The target was a DUF2922 domain-containing protein from Clostridium, possibly just one domain of it: MDTTQTIKLIFKSSEGEKVSMSINNAKENLKKDEISAAMDTVIEKNIFDTKYGNLVEKAGAQVIERNVTKYEMS

The starting binder was a nanobody (VHH), numbered here straight along the chain rather than by an antibody scheme: EVQLVESGGGLVQPGGSLRLSCTTSTSLYNFIAMGWYRQAPGKQRELVASIILGVLPHYADSMKGRFTISRDNARNTVFLEMNNLTTEDTAVYYCNAVLLEPDGRRADYWGQGTQVTVSS

This is the structural model for those sequences.
């Protein structure tokens, strides 16, 4: 069974727009506080400069888990 | 205590390439963010590239297409591959890592830096 996690981070920009970004293949079992701290780091260090201004506020996050079971039929 | 050790700097001619390494004392997955910053004489330290949650890379606009950040989790090492260097890239390059401490504080760790000099 192959399991992958995608984390969708949702921010609000200085112009009031919601901006999302996805993190693929994140480590398993990321806790809410780790995700929150990463988002705080993005804001504090002004890492992303978007067309809607800087990211200034956390608007939410989603953890999306995909499980794949493969069967070989011959 | 987390330790970061940079290497790979040196003297290079314009148009040349270098690969910087940052080896950490712990797993790269323990950091919520890692990145490379640089500081030229008389200037403020600026972001070059970062990796968020170990997988999401970001580059400053002036480095796009020339610099690549990558990692080797087995060796606890983050790399910065720099191509098409110009004299404006001359700076001390610092590795940075951000850790979430058990008490909930975010802690920044910095290496000592490695000098990159681009001159003909």
């Amino acid at each position: 069974m192959d399991t992958t996690q995608t984390i969708k981070l949702i921010f609000k920009s200085s112009e009031g727009e919601k901006v999302s970004m996805s993190i693929n293949n994140a480590k398993e079992n990321l806790k809410k506080d780790e995700i929150s701290a990463a988002m705080d780091t993005v804001i504090e260090k002004n890492i992303f400069d978007t067309k809607y201004g800087n990211l200034v506020e956390k608007a939410g996050a989603q953890v999306i888990e995909r499980n794949v079971t493969k069967y070989e039929m011959s | 205590e987390v330790q970061l050790v940079e290497s790979g700097g040196g003297l290079v001619q314009p148009g040349g390439s270098l690969r910087l390494s940052c080896t950490t004392s712990t797993s790269l997955y323990n950091f919520i963010a890692m990145g490379w910053y640089r500081q030229a004489p008389g200037k403020q330290r600026e972001l070059v590239a970062s990796i968020i949650l170990g997988v999401l890379p970001h580059y400053a606009d002036s480095m796009k297409g020339r610099f690549t950040i990558s990692r080797d989790n087995a060796r606890n090492t983050v790399f910065l591959e720099m191509n098409n260097l110009t004299t404006e890239d001359t700076a001390v390059y610092y590795c940075n890592a951000v850790l979430l401490e058990p008490d909930g504080r975010r802690a920044d760790y910095w290496g000592q830096g490695t000098q990159v000099t681009v001159s003909s």

The site combined a helical stretch of the target from Asp33 to Lys45, a strand from Met21 to Asn24, and loop residues including Lys27, Leu30, Ile47 and Phe48. The binder's CDR2 lay on the more hydrophobic side, while CDR1 and CDR3 met the helix. All structures and binding effects here were computed, so experiments might tell a different story. Each mutant was made from, and compared with, the parent sequence, meaning the best design up to that point.

After Leu100→Pro, the binder was predicted to lose affinity relative to the parent sequence. This CDR3 leucine had rested against the target's Asp33, Glu34 and Ala37, and with proline the model could not place the binder reliably. Proline shortens the side chain and restricts the backbone, either of which might have unsettled the loop. Leucine stayed.

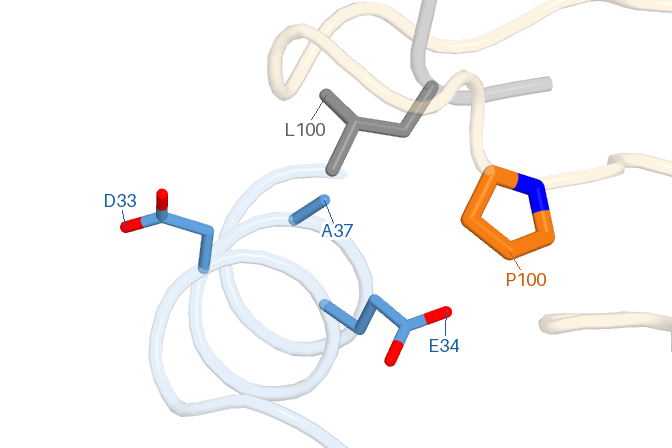
Leu100→Pro beside the target's Asp33, Glu34 and Ala37, with the old side chain in gray, the new one in orange and target residues in blue. Only one of the repeated predictions is pictured each time, with dashes for its possible hydrogen bonds; some don't hold up in repeat predictions, and the text doesn't count them.

The model suggested that Ile32→Trp hindered recognition of the target. Ile32, in CDR1, had sat on the target's Ala37 and Ala38, and the mutant had no dependable binding mode. Two alanines let a partner come very close to a helix, so there was probably too little room for an indole ring. The change was dropped.

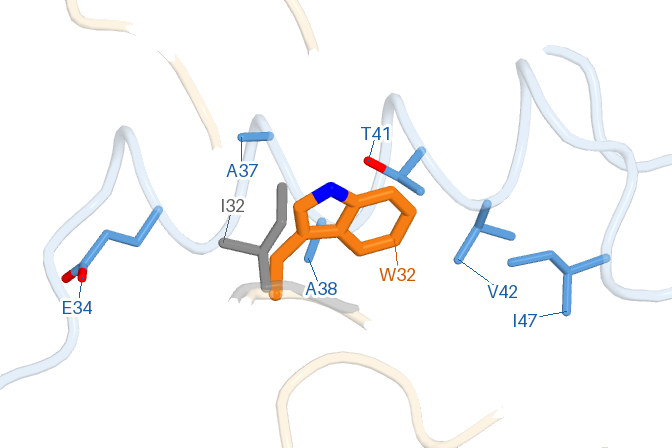
Ile32→Trp, overlaid on the earlier pose, near the target's Glu34, Ala37, Ala38 and Thr41.

What Leu53→Pro with Leu100→Lys did, basically, was reduce predicted binding. Leu53 in CDR2 had nestled among the target's Ile23, Leu30 and Ala38, and Leu100 had lain on the helix. Lysine might seem a natural partner for the target's Asp33 and Glu34, but the docking became too uncertain to tell, and the proline could have caused the loss by itself. Neither was kept.

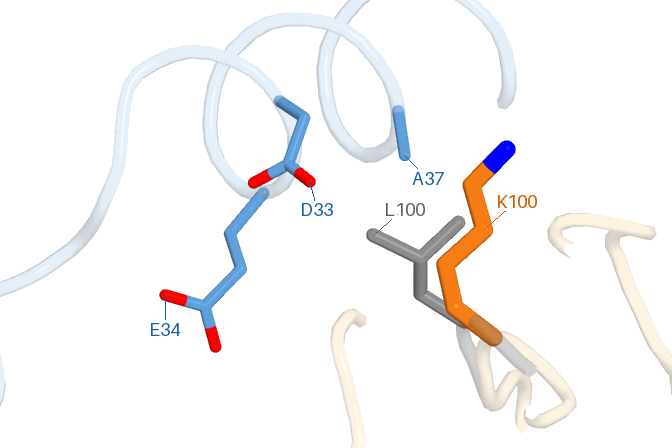
Leu100→Lys, overlaid on the earlier pose, with the target's Asp33, Glu34 and Ala37.

The Leu100→Met, Arg106→Phe mutant underperformed the parent sequence in computed binding. Arg106 in CDR3 had lain along the target's Ala37 and Asp40 and made a salt bridge with Glu44. No trustworthy complex emerged. Phenylalanine cannot pair with a carboxylate, which made it the more obvious suspect, though methionine was not tested separately. Both were discarded.

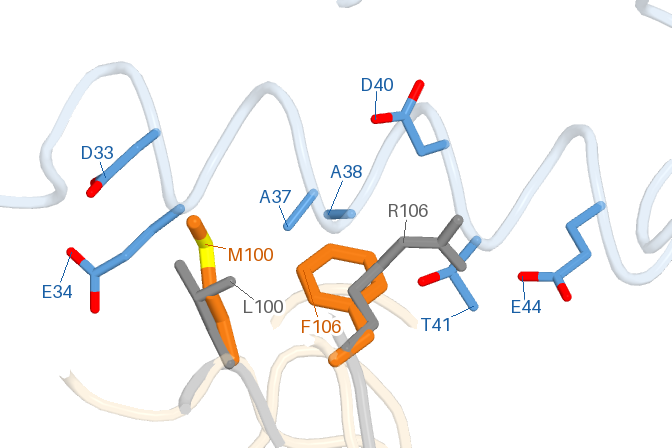
Arg106→Phe and Leu100→Met, overlaid on the earlier pose, facing the target's Asp33, Glu34, Ala37, Asp40 and Glu44.

After Asn96→Gln, predicted affinity was about level with the parent sequence. Both amides, at the base of CDR3, only grazed the target's Lys45, so the extra methylene apparently bought nothing. The binder's Val55 picked up a contact with the target's Ala26, without evident benefit. Asn96 remained.

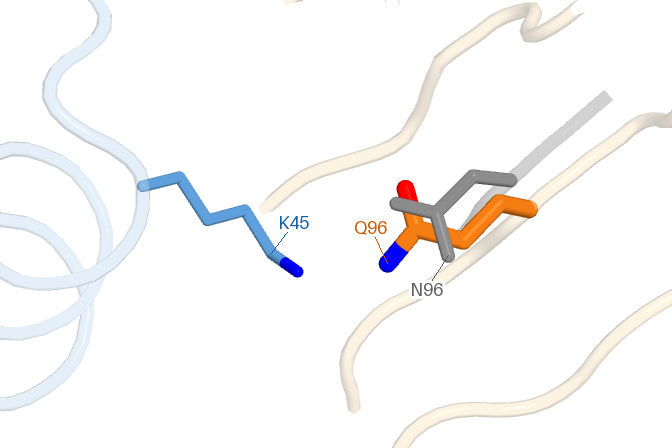
Asn96→Gln next to the target's Lys45.

The model suggested that Ile32→Val with Val55→Ala enhanced recognition. Val32 kept the contacts with the target's Ala37 and Ala38 and added Glu34. In CDR2, Val55 had leaned on the target's Ile23, whereas alanine merely brushed the stretch from Ile23 to Ala26. Smaller side chains may have let the binder settle more comfortably, which would fit the tryptophan result at 32, but the credit could not be divided. The pair became the parent sequence.

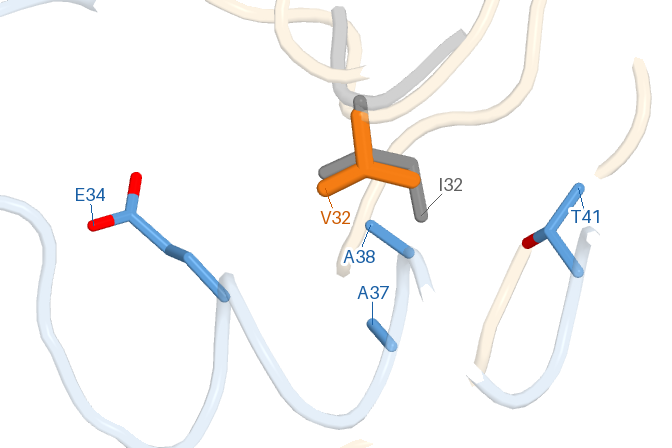
Ile32→Val against the target's Glu34, Ala37, Ala38 and Thr41.

What Val98→Tyr with Arg106→Ser did was cut predicted binding sharply. Val98 in CDR3 had touched the target's Thr41, and Arg106 had supplied the salt bridge to Glu44. The mutant could not be docked with confidence. Tyrosine may have crowded the helix while serine gave up both charge and reach, and either could have been enough. Both were rejected.

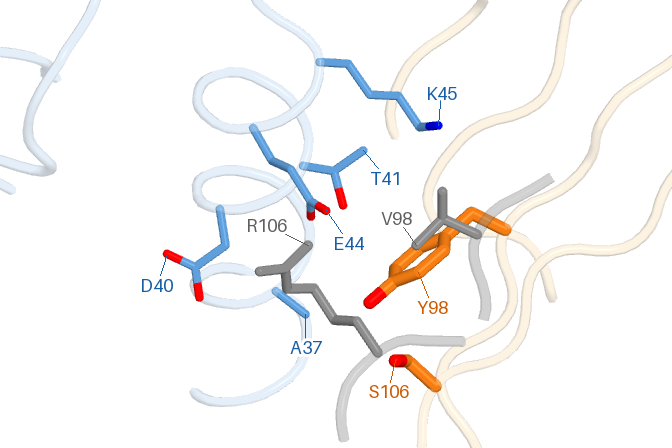
Val98→Tyr and Arg106→Ser with the target's Ala37, Asp40, Thr41, Glu44 and Lys45.

The Leu99→Arg mutant roughly matched the parent sequence in modelled binding. Neither residue made lasting contact with the target, despite sitting between two CDR3 positions that did. The added charge was presumably too far from the acidic helix to matter, and leucine was retained.

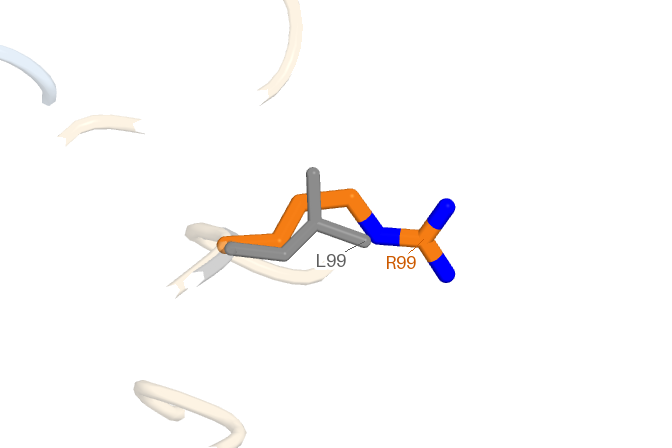
Leu99→Arg, with no target residue near enough to be drawn.

After Ala55→Ser and Leu100→Phe, the binder was expected to have lower affinity than the parent sequence. Ser55 traded alanine's glancing contacts for a hydrogen bond to the backbone of the target's Asn24, and Phe100 covered the same Asp33, Glu34 and Ala37 as leucine had. These contacts did not explain the loss. A new hydrogen bond need not be a net gain, since both partners must first shed water. Neither change went forward.

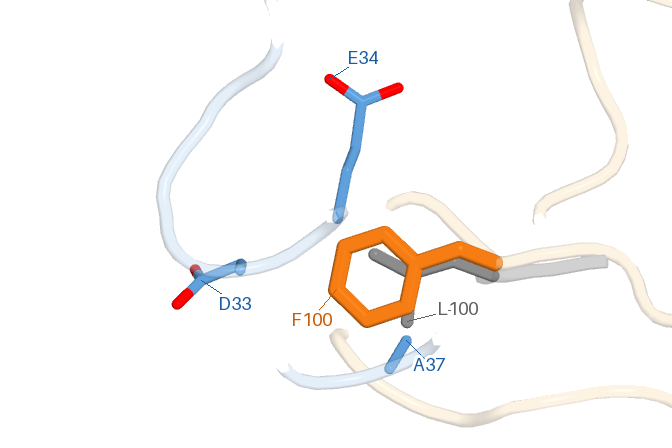
Leu100→Phe over the target's Asp33, Glu34 and Ala37.

The model suggested that Ile52→Val with Leu53→Ile severely hindered recognition. These CDR2 neighbours had engaged the target's Val42 and its Ile23, Leu30 and Ala38 cluster, respectively, and the mutant had no convincing placement. Both changes preserved hydrophobicity, but one shortened a side chain and the other moved its branch point, so this patch seemed to depend on shape as well. The original residues stayed.

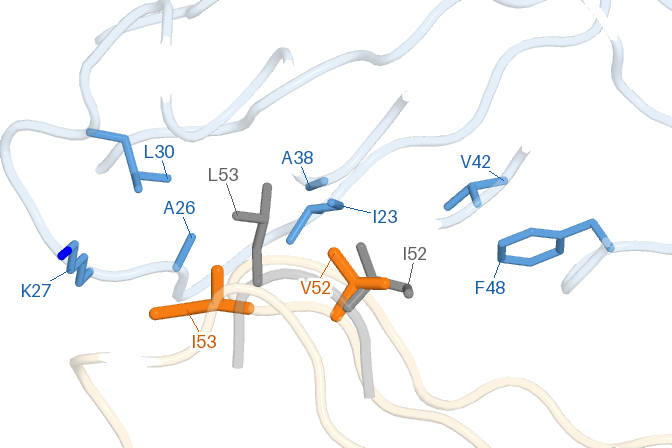
Leu53→Ile and Ile52→Val, overlaid on the earlier pose, among the target's Ile23, Leu30, Ala38, Val42 and Phe48.

What Arg106→Leu did on its own was greatly reduce predicted binding. Arginine had touched the target's Ala37 and Asp40 and paired with Glu44, and with leucine the model no longer settled on a complex. Leucine could imitate part of arginine's aliphatic stem but not its charged tip, which suggested that this acidic spot needed a long, positive side chain. Arginine was kept.

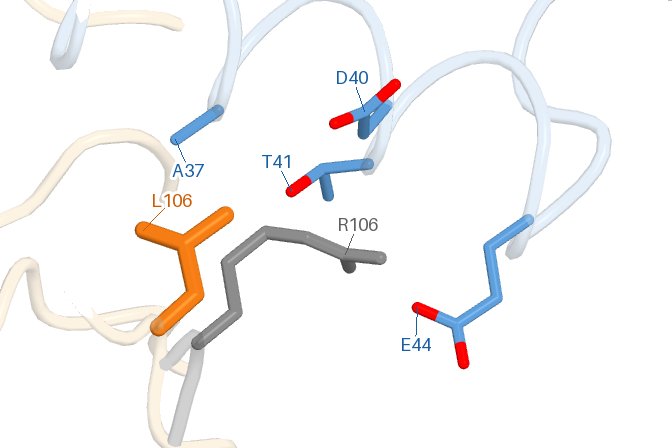
Arg106→Leu, overlaid on the earlier pose, opposite the target's Ala37, Asp40, Thr41 and Glu44.

The Leu53→Thr, Leu56→Val mutant fell far below the parent sequence in computed binding. Leu56 had covered Met21 and Ile23 on the target's strand, and Leu53 had reached Ile23, Leu30 and Ala38. The new arrangement was too uncertain to read. Both replacements were shorter and β-branched, and threonine added a hydroxyl, so together they probably covered this greasy surface poorly. Both were dropped.

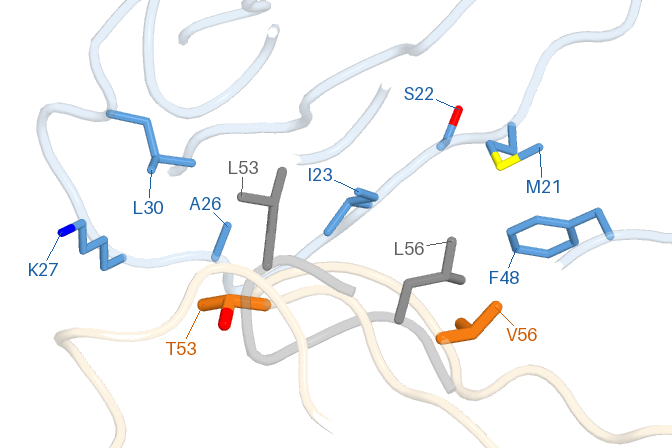
Leu53→Thr and Leu56→Val, overlaid on the earlier pose, with the target's Met21, Ile23, Leu30 and Phe48.

After Tyr29→Asp and Arg106→Lys, predicted affinity stayed close to that of the parent sequence. In CDR1, Asp29 lost the tyrosine's packing on the target's Lys27 but kept the backbone hydrogen bond to it. Lys106 reproduced arginine's contacts with the target's Ala37 and Asp40 and its salt bridge to Glu44, although the binder's Val98 slipped off the target's Thr41. This supported the idea that charge and length were what counted at 106. With no gain, the parent sequence stood.

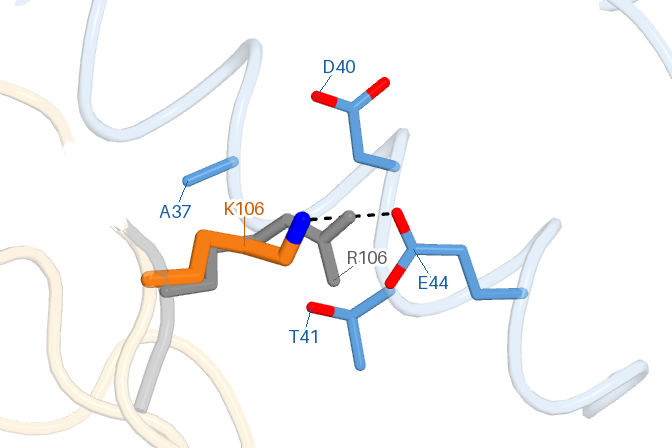
Arg106→Lys alongside the target's Ala37, Asp40, Thr41 and Glu44.

The model suggested that Ala55→Arg with Arg106→Thr weakened recognition. Where alanine had made only light contact, Arg55 lay against the target's Ile23 and Asn25 and hydrogen-bonded to the Asn25 backbone. Thr106, however, only skimmed the target's Ala37 and Glu44, with no salt bridge, and the binder's Tyr29 stopped packing on the target's Lys27. Whatever Arg55 contributed, it apparently did not offset those losses. Neither change was adopted.

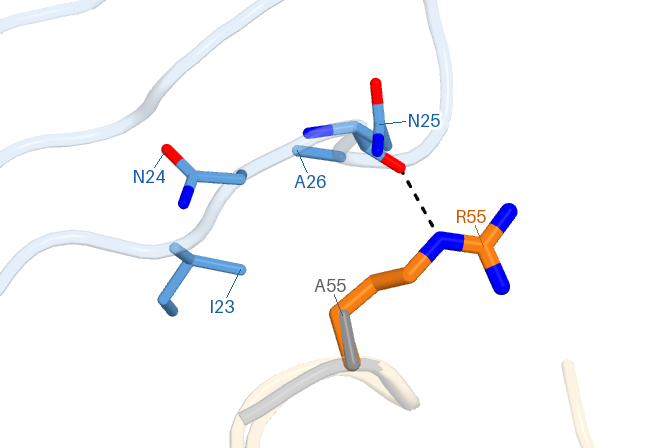
Ala55→Arg beside the target's Ile23, Asn24, Asn25 and Ala26.

What Leu53→His with Leu100→Ile did was lower predicted binding drastically. The leucines had met the target's Ile23, Leu30 and Ala38 cluster and its helix around Glu34, respectively, and no reliable complex was found without them. A polar imidazole would seem ill suited to that cluster, but β-branching at 100 may also have contributed. Both leucines remained.

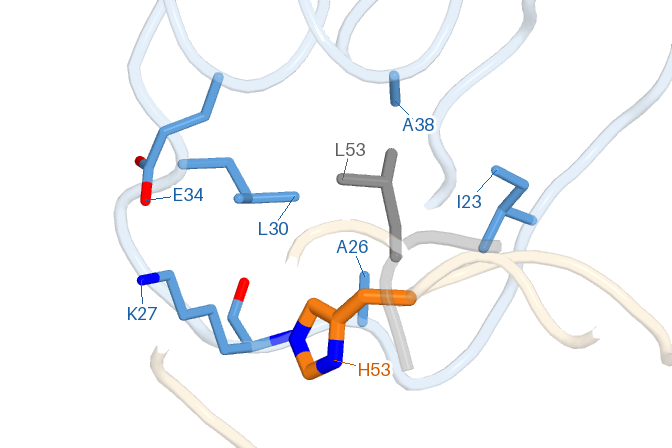
Leu53→His, overlaid on the earlier pose, near the target's Ile23, Leu30, Glu34 and Ala38.

The Ala33→Phe mutant outperformed the parent sequence in modelled binding. This CDR1 alanine had reached only the target's Thr41, whereas the ring also lay against Lys45, whose methylenes offer a good nonpolar surface. Elsewhere, the binder's Ile52 gained contact with the target's Phe48, and its Asn96 now hydrogen-bonded to Lys45. The ring probably filled space that alanine had left empty, in contrast to the tight fit next door at 32. This mutant became the parent sequence.

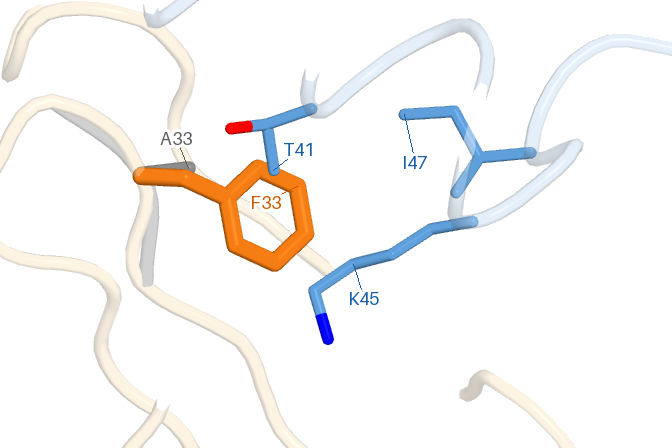
Ala33→Phe with the target's Thr41, Lys45 and Ile47.

After Pro57→Leu and Ala107→Gly, the binder was predicted to gain affinity over the parent sequence. Neither position, in CDR2 and CDR3 respectively, touched the target steadily before or after. The binder's Asp108 came close to the like-charged Glu44 of the target, while its Ala55 and Leu100 lost contact with the target's Ala26 and Ala37, respectively. None of that accounted for the gain. Both changes give the backbone more freedom, which might have helped the loops settle. They were carried forward together.

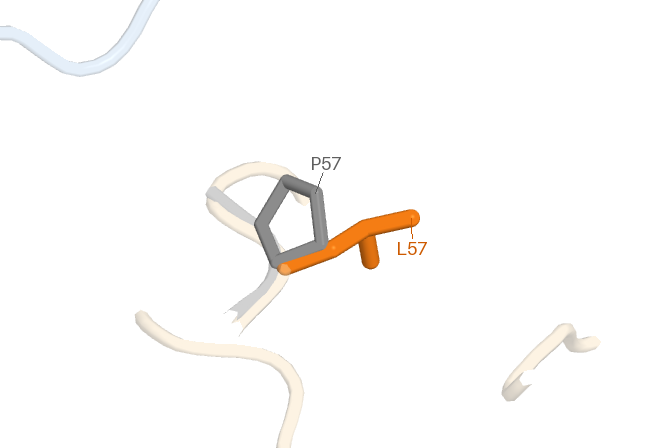
Pro57→Leu, with no target residue close enough to appear.

The best design overall thus carried Ile32→Val, Ala33→Phe, Val55→Ala, Pro57→Leu and Ala107→Gly. It was predicted to bind far better than the starting nanobody, with a confidently modelled interface.

Its sequence was: EVQLVESGGGLVQPGGSLRLSCTTSTSLYNFVFMGWYRQAPGKQRELVASIILGALLHYADSMKGRFTISRDNARNTVFLEMNNLTTEDTAVYYCNAVLLEPDGRRGDYWGQGTQVTVSS

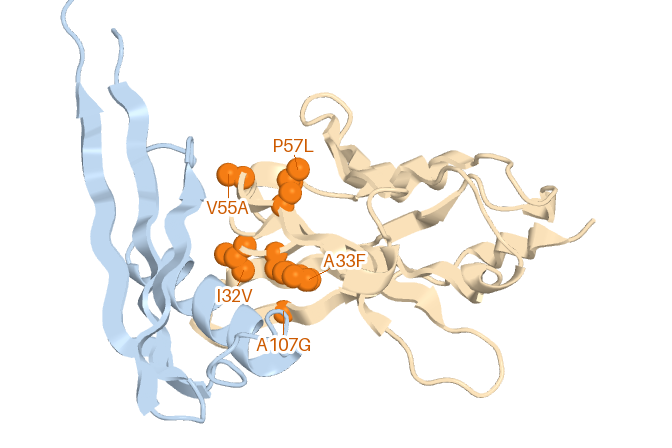
The whole final complex, with the target in pale blue, the binder in pale orange and the side chains that differ from the start as orange spheres.

Taken together, the predictions favored a closely fitted hydrophobic CDR2, with Ile52 on the target's Val42 and Phe48, Leu53 among Ile23, Leu30 and Ala38, and Leu56 on Met21 and Ile23. The binder's His58 and framework Leu47, neither of them varied, also rested on the target's Ile47. Against the helix, the predictions favored a compact aliphatic residue at binder position 32, phenylalanine at 33 over the target's Thr41, Lys45 and Ile47, and the original Val98 and Leu100. Position 106 called for a long, positive side chain, arginine or apparently lysine, to pair with the target's Glu44, while the binder's Asp108 and Asn96 held the target's Lys45. Alanine sufficed at 55, and the side chains at 29 and 99 seemed to matter little.

The predictions argued against a bulky ring at 32, proline at 100 and an uncharged residue at 106. They also disfavored shortening, reshaping or adding polarity to the CDR2 residues at 52, 53 and 56, though those positions were only ever changed as part of a pair.